# Tuning a minibinder against a bacterial cold shock domain

The binder covered a face of the target where aromatic side chains sit on a set of strands, bordered by loops that carry lysines and prolines. The target was a bacterial cold shock domain-containing protein, from a family known for binding single-stranded nucleic acids. All structures and binding effects described here were computed, and none was measured.

Target sequence: MSGTNGTNGNHLKGRVKWFNDQKGFGFITRENSPDVFVHHSAIRMEGFRTLREGEEVQFELLESPKGLQAVNVSRPD

Starting binder, a 75-residue miniprotein: SLNLAAVSRSFIRAAARFLNAQGQGFSEDVRSEEDLFILVMAAYYFYKELPRRAARFLSPENIRELERLYDRMSQ

Structure prediction before any mutation:
């Protein structure tokens, strides 16, 4: 949910570099930034917990001792 | 399932260092099977994308362990 009209300061945008359906994970790429791990459980699409290569997504970045992870991954508006 | 006690600490350290060269920010002190899962999946991804760079951090034995662990995690 954005905080104001015309801005989306809560979400990052990226593109799925690849996603392995059988293992349930993949990576999101962004310009000038490290690739970001995404587990299928972090996908917020009803009835659709997989991603396709090249698909644009929005997500929140989690930085932790477990590396960079994408959370609340969804289709962009 | 993964057995963290059965995984070499030298492998974990090498994989974490490789991942950190990719800007990932992993701790070398892996203490749970979930943390190991993320480390192995990420290391495999970057190894397939950047095999020459991975070879600077991962010995042939490390790479065999990585592939073995990766294969087991799809079950």
């Amino acid at each position: 949910m954005s905080g104001t009209n015309g801005t989306n300061g809560n979400h990052l945008k990226g593109r799925v570099k690849w996603f392995n359906d059988q293992k349930g994970f993949g990576f999101i790429t962004r310009e000038n930034s490290p690739d970001v791990f995404v587990h299928h459980s972090a996908i917020r699409m009803e009835g659709f917990r997989t991603l396709r290569e090249g698909e644009e997504v929005q997500f929140e970045l989690l930085e932790s001792p477990k590396g960079l992870q994408a959370v609340n991954v969804s289709r962009p508006d | 399932s993964l057995n963290l006690a059965a995984v070499s600490r030298s492998f974990i350290r090498a994989a974490a260092r490789f991942l950190n060269a990719q800007g990932q920010g992993f701790s070398e002190d892996v203490r749970s099977e979930e943390d190991l899962f993320i480390l192995v999946m990420a290391a495999y991804y970057f190894y397939k994308e950047l095999p020459r760079r991975a070879a600077r951090f991962l010995s042939p034995e490390n790479i065999r362990e990585l592939e073995r662990l990766y294969d087991r995690m799809s079950q």

The binder met this surface mainly through a loop, its second helix and its C-terminal end. Each trial made one or more substitutions in the incumbent, the best design so far, and was ranked against it.

## 1. Tyr45Trp

The binder's Tyr45, on helix 2, lay against target Lys17, Trp18, Phe27 and Asp35, and hydrogen-bonded to that aspartate. With tryptophan there, the design ranked far worse and had no reliable predicted pose. The larger ring lacks the hydroxyl and may have fitted poorly among these neighbours.

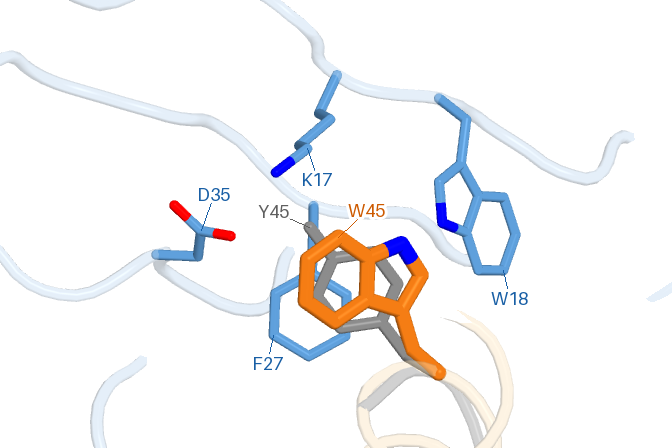
Tyr45Trp, overlaid on the earlier pose near target Lys17, Trp18, Phe27 and Asp35, with the old side chain gray, the new one orange and target residues blue. The close-ups each come from a single predicted structure, whose polar contacts are dashed; the text goes by what most predictions agree on, which may be fewer bonds.

## 2. Tyr70Asp

On the binder's helix 4, Tyr70 rested on target Lys23 and Phe25 and made a backbone hydrogen bond with the lysine. Aspartate ranked worse, leaving the binding mode uncertain. A nearby positive charge apparently could not compensate for losing the ring's packing surface.

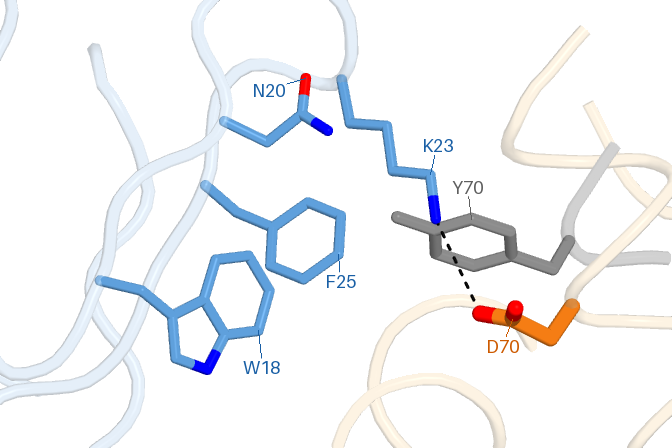
Tyr70Asp beside target Trp18, Asn20, Lys23 and Phe25.

## 3. Gly25Arg, Ser27Thr and Phe37Tyr

In the binder's loop, Gly25 grazed target Ser64, Pro65 and Gly67, while Ser27 packed on Pro65 and shared a backbone hydrogen bond with it. The binder's Phe37 touched target His39. The trio ranked far worse, with no dependable pose. Arginine may have crowded the loop, but the three effects could not be separated.

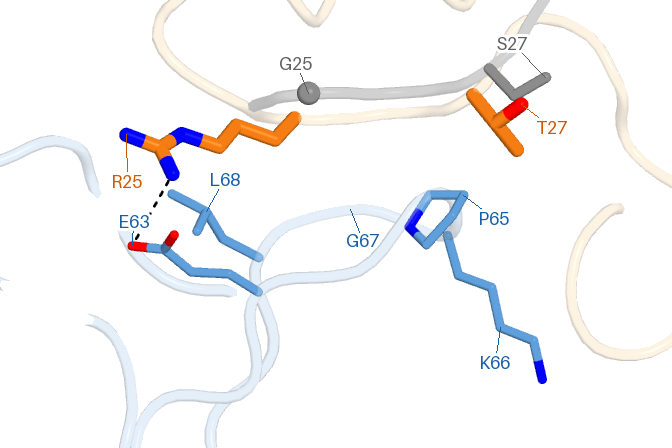
Gly25Arg and Ser27Thr near target Pro65, Lys66 and Gly67.

## 4. Gln24Ile

The binder's loop residue Gln24 hydrogen-bonded to the backbone of target Asp35 and paired backbone to backbone with target Leu68. Isoleucine ranked far worse, and its complex could not be placed with confidence. Its side chain cannot hydrogen-bond, and its branching may also have disturbed the backbone pairing.

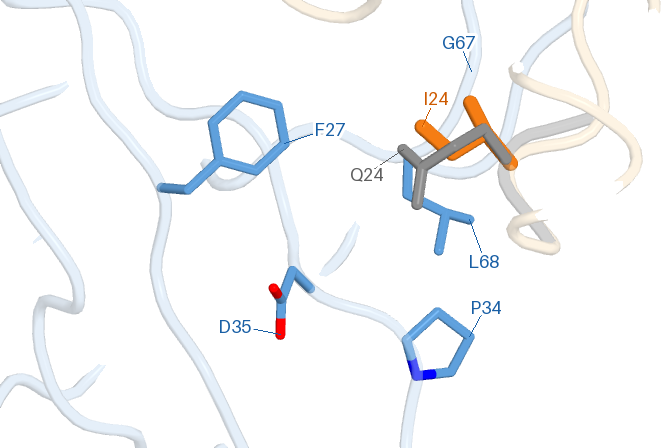
Gln24Ile, overlaid on the earlier pose near target Pro34, Asp35 and Leu68.

## 5. Ser74Asp

Near the binder's C terminus, Ser74 touched target Lys23. The aspartate variant ranked better and became the incumbent. Asp74 formed a salt bridge with that lysine, and binder Ala42 gained contact with target Phe27. Pairing opposite charges at the edge of the site probably helped.

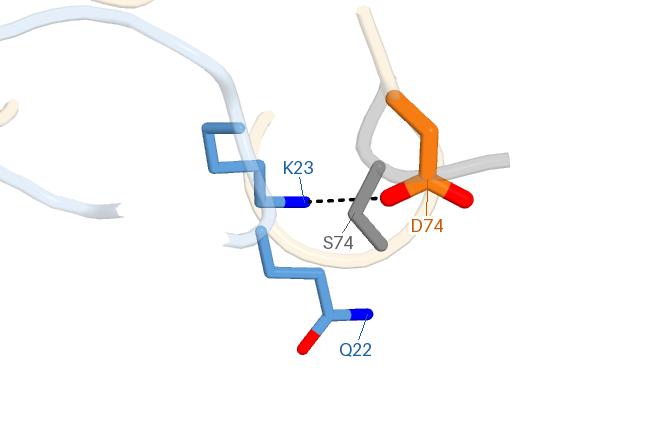
Ser74Asp beside target Gln22 and Lys23.

## 6. Asp35Glu

The binder's Asp35, on helix 2, packed against target Lys66 and formed a salt bridge with it. Lengthening it to glutamate gave a design that ranked worse. Glu35 still touched the lysine but lost the bridge, and the one between binder Asp74 and target Lys23 also disappeared. The charge was unchanged, so its placement seems to have mattered.

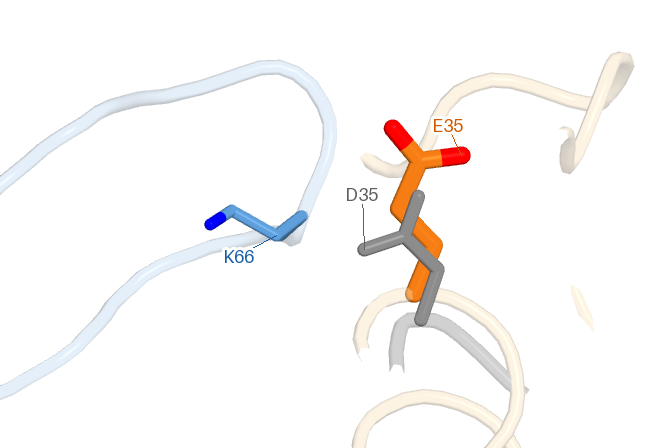
Asp35Glu beside target Lys66.

## 7. Tyr45Phe

This substitution removed only the hydroxyl from binder Tyr45, which hydrogen-bonded to target Asp35 and packed beside target Lys17, Trp18 and Phe27. The result ranked far worse, without a trustworthy pose. Together with the tryptophan result, this suggested that a ring alone was insufficient and that the hydrogen bond was important.

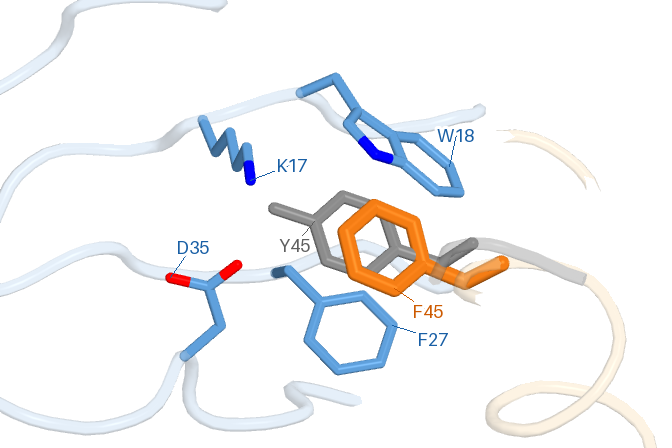
Tyr45Phe among target Lys17, Trp18, Phe27 and Asp35.

## 8. Gly25Arg, Phe26Leu and Met41Tyr

Binder Gly25 brushed the target loop around Pro65, and binder Phe26 lay on target Lys66 and Gly67. Met41, on the binder's helix 2, contacted target Lys23 and Phe25. The combination ranked far worse, and no convincing pose emerged. It shared Gly25Arg with trial 3, which raised suspicion of the arginine without isolating it.

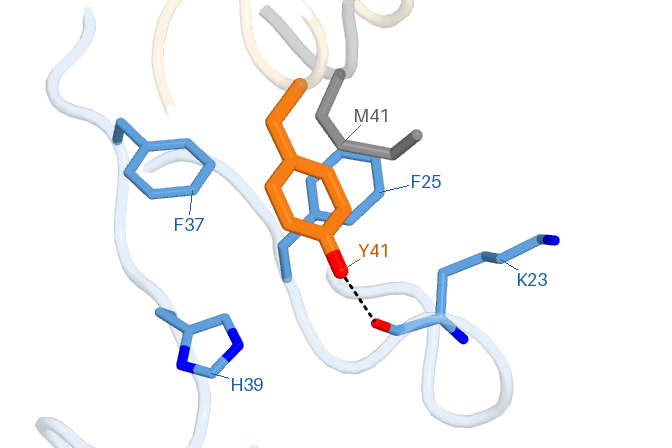
Met41Tyr near target Lys23, Phe25, Phe37 and His39.

## 9. Met41Glu

Here binder Met41, which touched target Lys23 and Phe25, was changed alone. Glutamate ranked far worse and left the pose unresolved. Although a lysine was close, burying a carboxylate against an aromatic ring was probably costly.

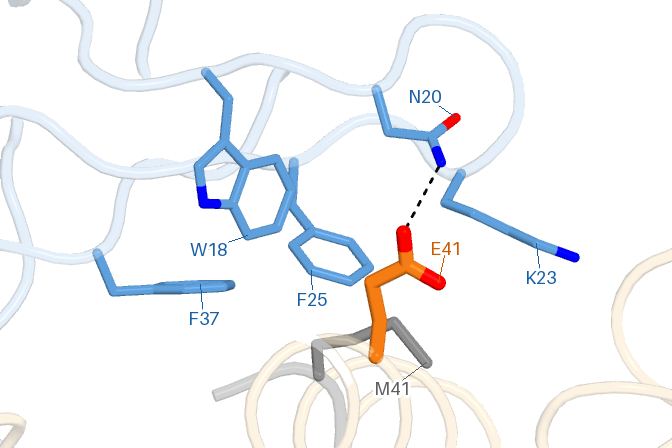
Met41Glu near target Lys23, Phe25 and Phe37.

## 10. Tyr70His

In the incumbent, binder Tyr70 hydrogen-bonded to target Asn20, in addition to its backbone bond with Lys23 and its packing on Lys23 and Phe25. Histidine ranked far worse, with no secure pose. Like aspartate, it is shorter and more polar than tyrosine, so it may have covered the target's Phe25 poorly.

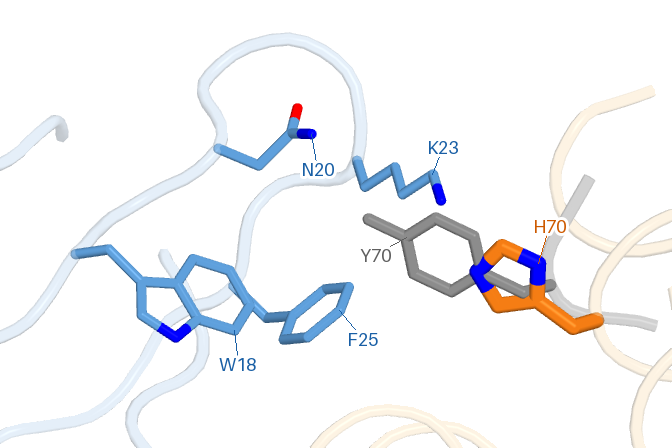
Tyr70His beside target Trp18, Asn20, Lys23 and Phe25.

## 11. Phe46Asn

Phe46, on the binder's helix 2, leaned on target Phe27 and Asp35. With asparagine, the design ranked far worse and its placement became unreliable. A small amide probably could not replace the broad nonpolar face of the ring.

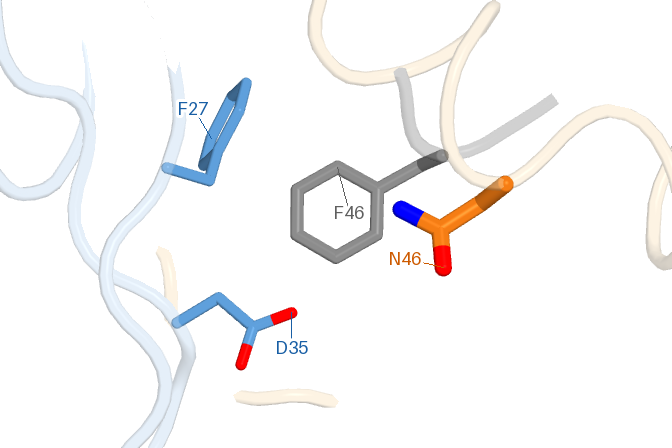
Phe46Asn beside target Phe27 and Asp35.

## 12. Gly23Val, Phe26Tyr and Met41Trp

Binder Gly23 made only glancing contact with target Pro34 and Leu68. Binder Phe26 covered target Lys66 and Gly67, and binder Met41 met target Lys23 and Phe25. This variant ranked far worse and yielded no credible pose. Every substitution added bulk, so crowding was plausible, though its source was unclear.

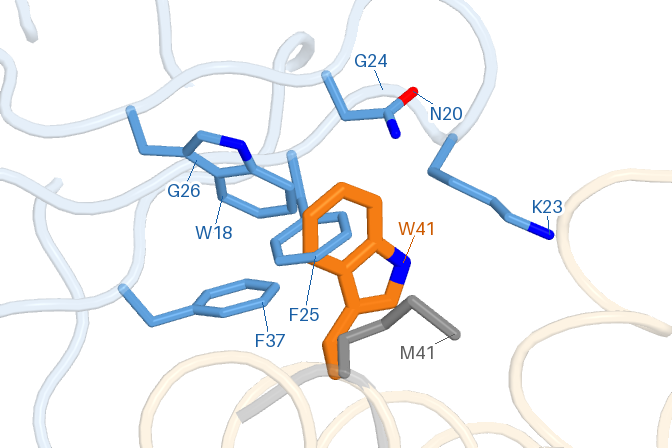
Met41Trp, overlaid on the earlier pose near target Trp18, Lys23, Phe25 and Phe37.

## 13. Met41Phe

Phenylalanine replaced the flexible binder Met41 next to target Lys23 and Phe25. It ranked far worse, again without a well-defined pose. Nonpolar character was evidently not enough, and a rigid ring may have needed more room than this spot offered.

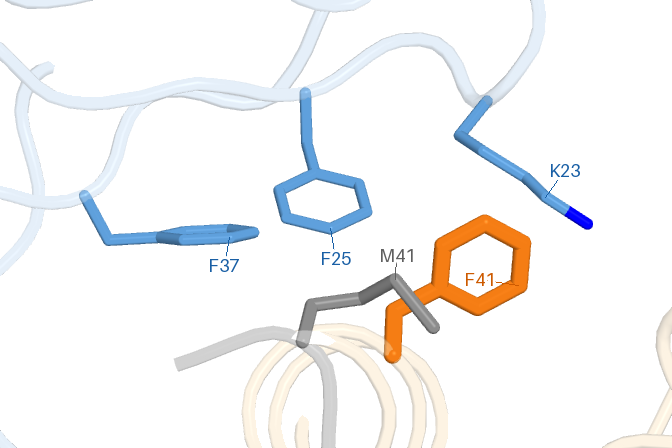
Met41Phe near target Lys23, Phe25 and Phe37.

## 14. Phe46Val

Binder Phe46, in contact with target Phe27 and Asp35, was shortened to valine. The design ranked far worse, and its pose was doubtful. Since both polar and nonpolar smaller residues fared badly, the ring's size probably mattered, whether for touching the target or supporting the binder's own fold.

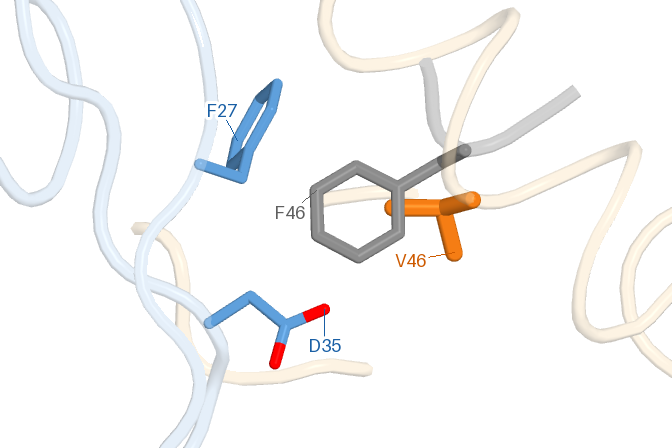
Phe46Val beside target Phe27 and Asp35.

## 15. Asn3Phe, Ile38Leu and Asp74Ser

Binder Asn3 had no lasting contact with the target. Binder Ile38, on helix 2, touched target Phe37 and Lys66, and binder Asp74 paired with target Lys23. Together the substitutions ranked far worse, with no reliable pose. Restoring serine undid the gain of trial 5, but the other two changes may also have contributed.

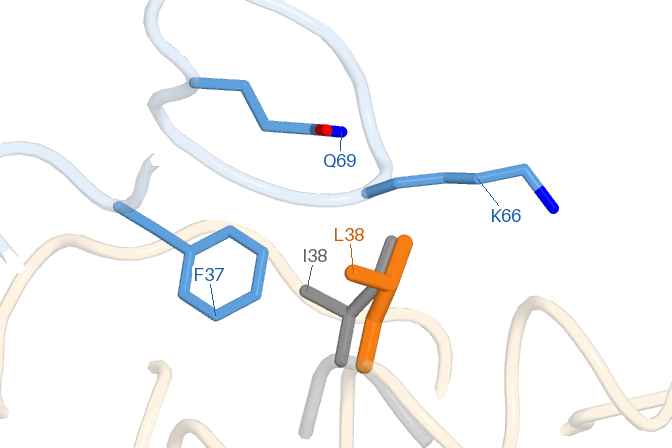
Ile38Leu near target Phe37, Lys66 and Gln69.

## 16. Ser27Thr, Ile38Val and Ala42Met

Binder Ser27 held target Pro65 through packing and a backbone hydrogen bond. On the binder's helix 2, Ile38 touched target Phe37 and Lys66, and Ala42 touched target Phe27. The variant ranked better, and all three substitutions passed into the new incumbent.

Thr27 kept the serine's contacts, Val38 retained only target Phe37, and Met42 reached target Phe27, Phe37 and Gly67. Binder Gln24 gained packing and a hydrogen bond to the backbone of target Leu68, while binder Phe26 lost target Gly67. Methionine may have filled space over the aromatic rings as valine made room, although no substitution could be credited alone.

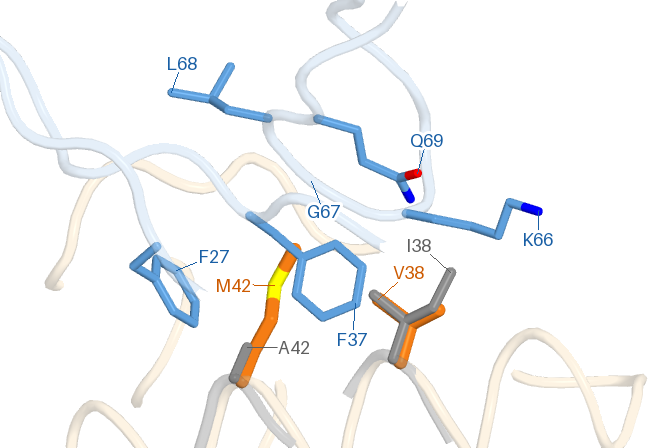
Ala42Met and Ile38Val near target Phe27, Phe37, Lys66 and Gly67.

## 17. Met41Ala

Binder Met41, still against target Lys23 and Phe25, was trimmed to alanine. This design ranked better and took over as incumbent. Ala41 packed on target Phe25 and Phe37, and the binder's Phe37 and Met73 both gained contact with target Phe25. Binder Phe46 lost target Phe27, and binder Tyr70 lost its bond to target Asn20.

A small nonpolar residue seems to have let neighbouring side chains close around the target's Phe25. That fitted the poor results with glutamate and aromatic rings here, though those were tested before Met42 arrived.

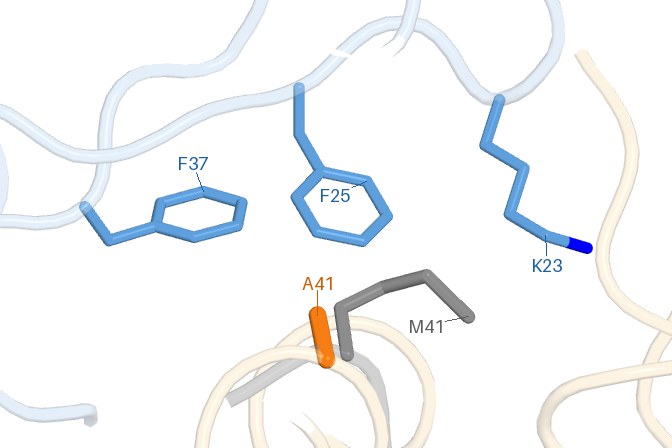
Met41Ala near target Lys23, Phe25 and Phe37.

## 18. Glu49Gln

Glu49, on the binder's helix 2, formed a salt bridge with target Lys17. Neutral glutamine ranked about the same, and the incumbent stayed. Gln49 only skimmed target Lys17 and Asp35, so the bridge appeared to add little to predicted binding, perhaps because water competed for both charges.

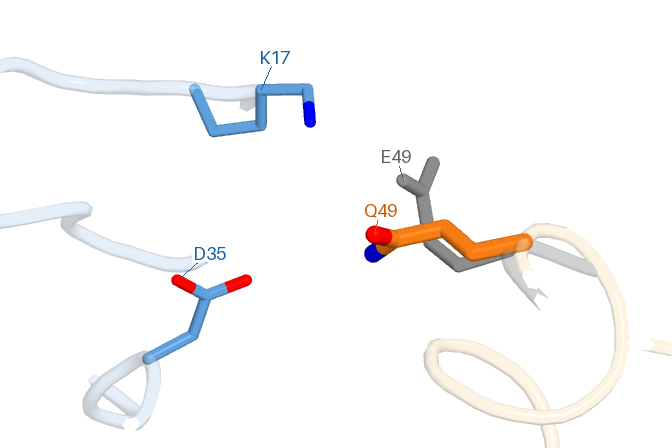
Glu49Gln near target Lys17 and Asp35.

## 19. Gln24His, Val38Gly and Met73Gln

Binder Gln24 hydrogen-bonded to the backbones of target Asp35 and Leu68 and packed on the leucine. Binder Val38 touched target Phe37, and binder Met73 touched target Phe25. The set ranked far worse, and its pose could not be trusted. Altered hydrogen bonding, lost nonpolar packing or a helix loosened by glycine could each have been responsible.

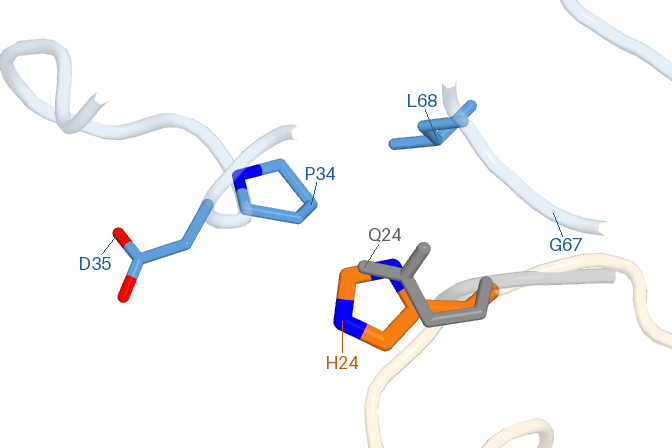
Gln24His, overlaid on the earlier pose near target Pro34, Asp35, Gly67 and Leu68.

## The final design

The best design overall came from trial 17 and carried Ser27Thr, Ile38Val, Met41Ala, Ala42Met and Ser74Asp. It ranked far better than the start, with a confidently predicted interface.

Final sequence: SLNLAAVSRSFIRAAARFLNAQGQGFTEDVRSEEDLFVLVAMAYYFYKELPRRAARFLSPENIRELERLYDRMDQ

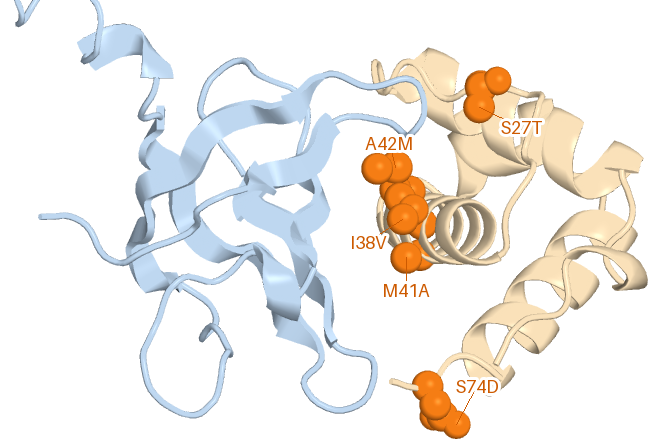
The final complex, with the target pale blue, the binder pale orange and side chains that differ from the start as orange spheres.

## What this target wants

The predictions favored closely fitted nonpolar packing over the target's Phe25, Phe27 and Phe37. On the binder, that meant a small alanine at 41 beside Val38 and Met42, a pair tested only together with Thr27. The binder's Phe37 and Met73 helped cover target Phe25.

They also favored keeping the binder's Tyr45 with its hydroxyl directed at target Asp35, a full ring at 46, and Tyr70 against target Lys23 and Phe25. In the binder's loop, Gln24 bonded to the target backbone, while Phe26 and Thr27 held target Lys66 and Pro65.

Charges were not equally valuable. The binder's Asp35 was preferred to glutamate opposite target Lys66, whereas the charge at 49 appeared dispensable. Aspartate at 74 was favored near target Lys23, although its salt bridge was not among the final design's contacts.

The predictions argued against a ring or a negative charge at binder position 41, smaller residues at 46 or 70, either aromatic swap at 45, and isoleucine at 24. Enlarging the binder's loop glycines also looked risky, though it was tried only alongside other substitutions.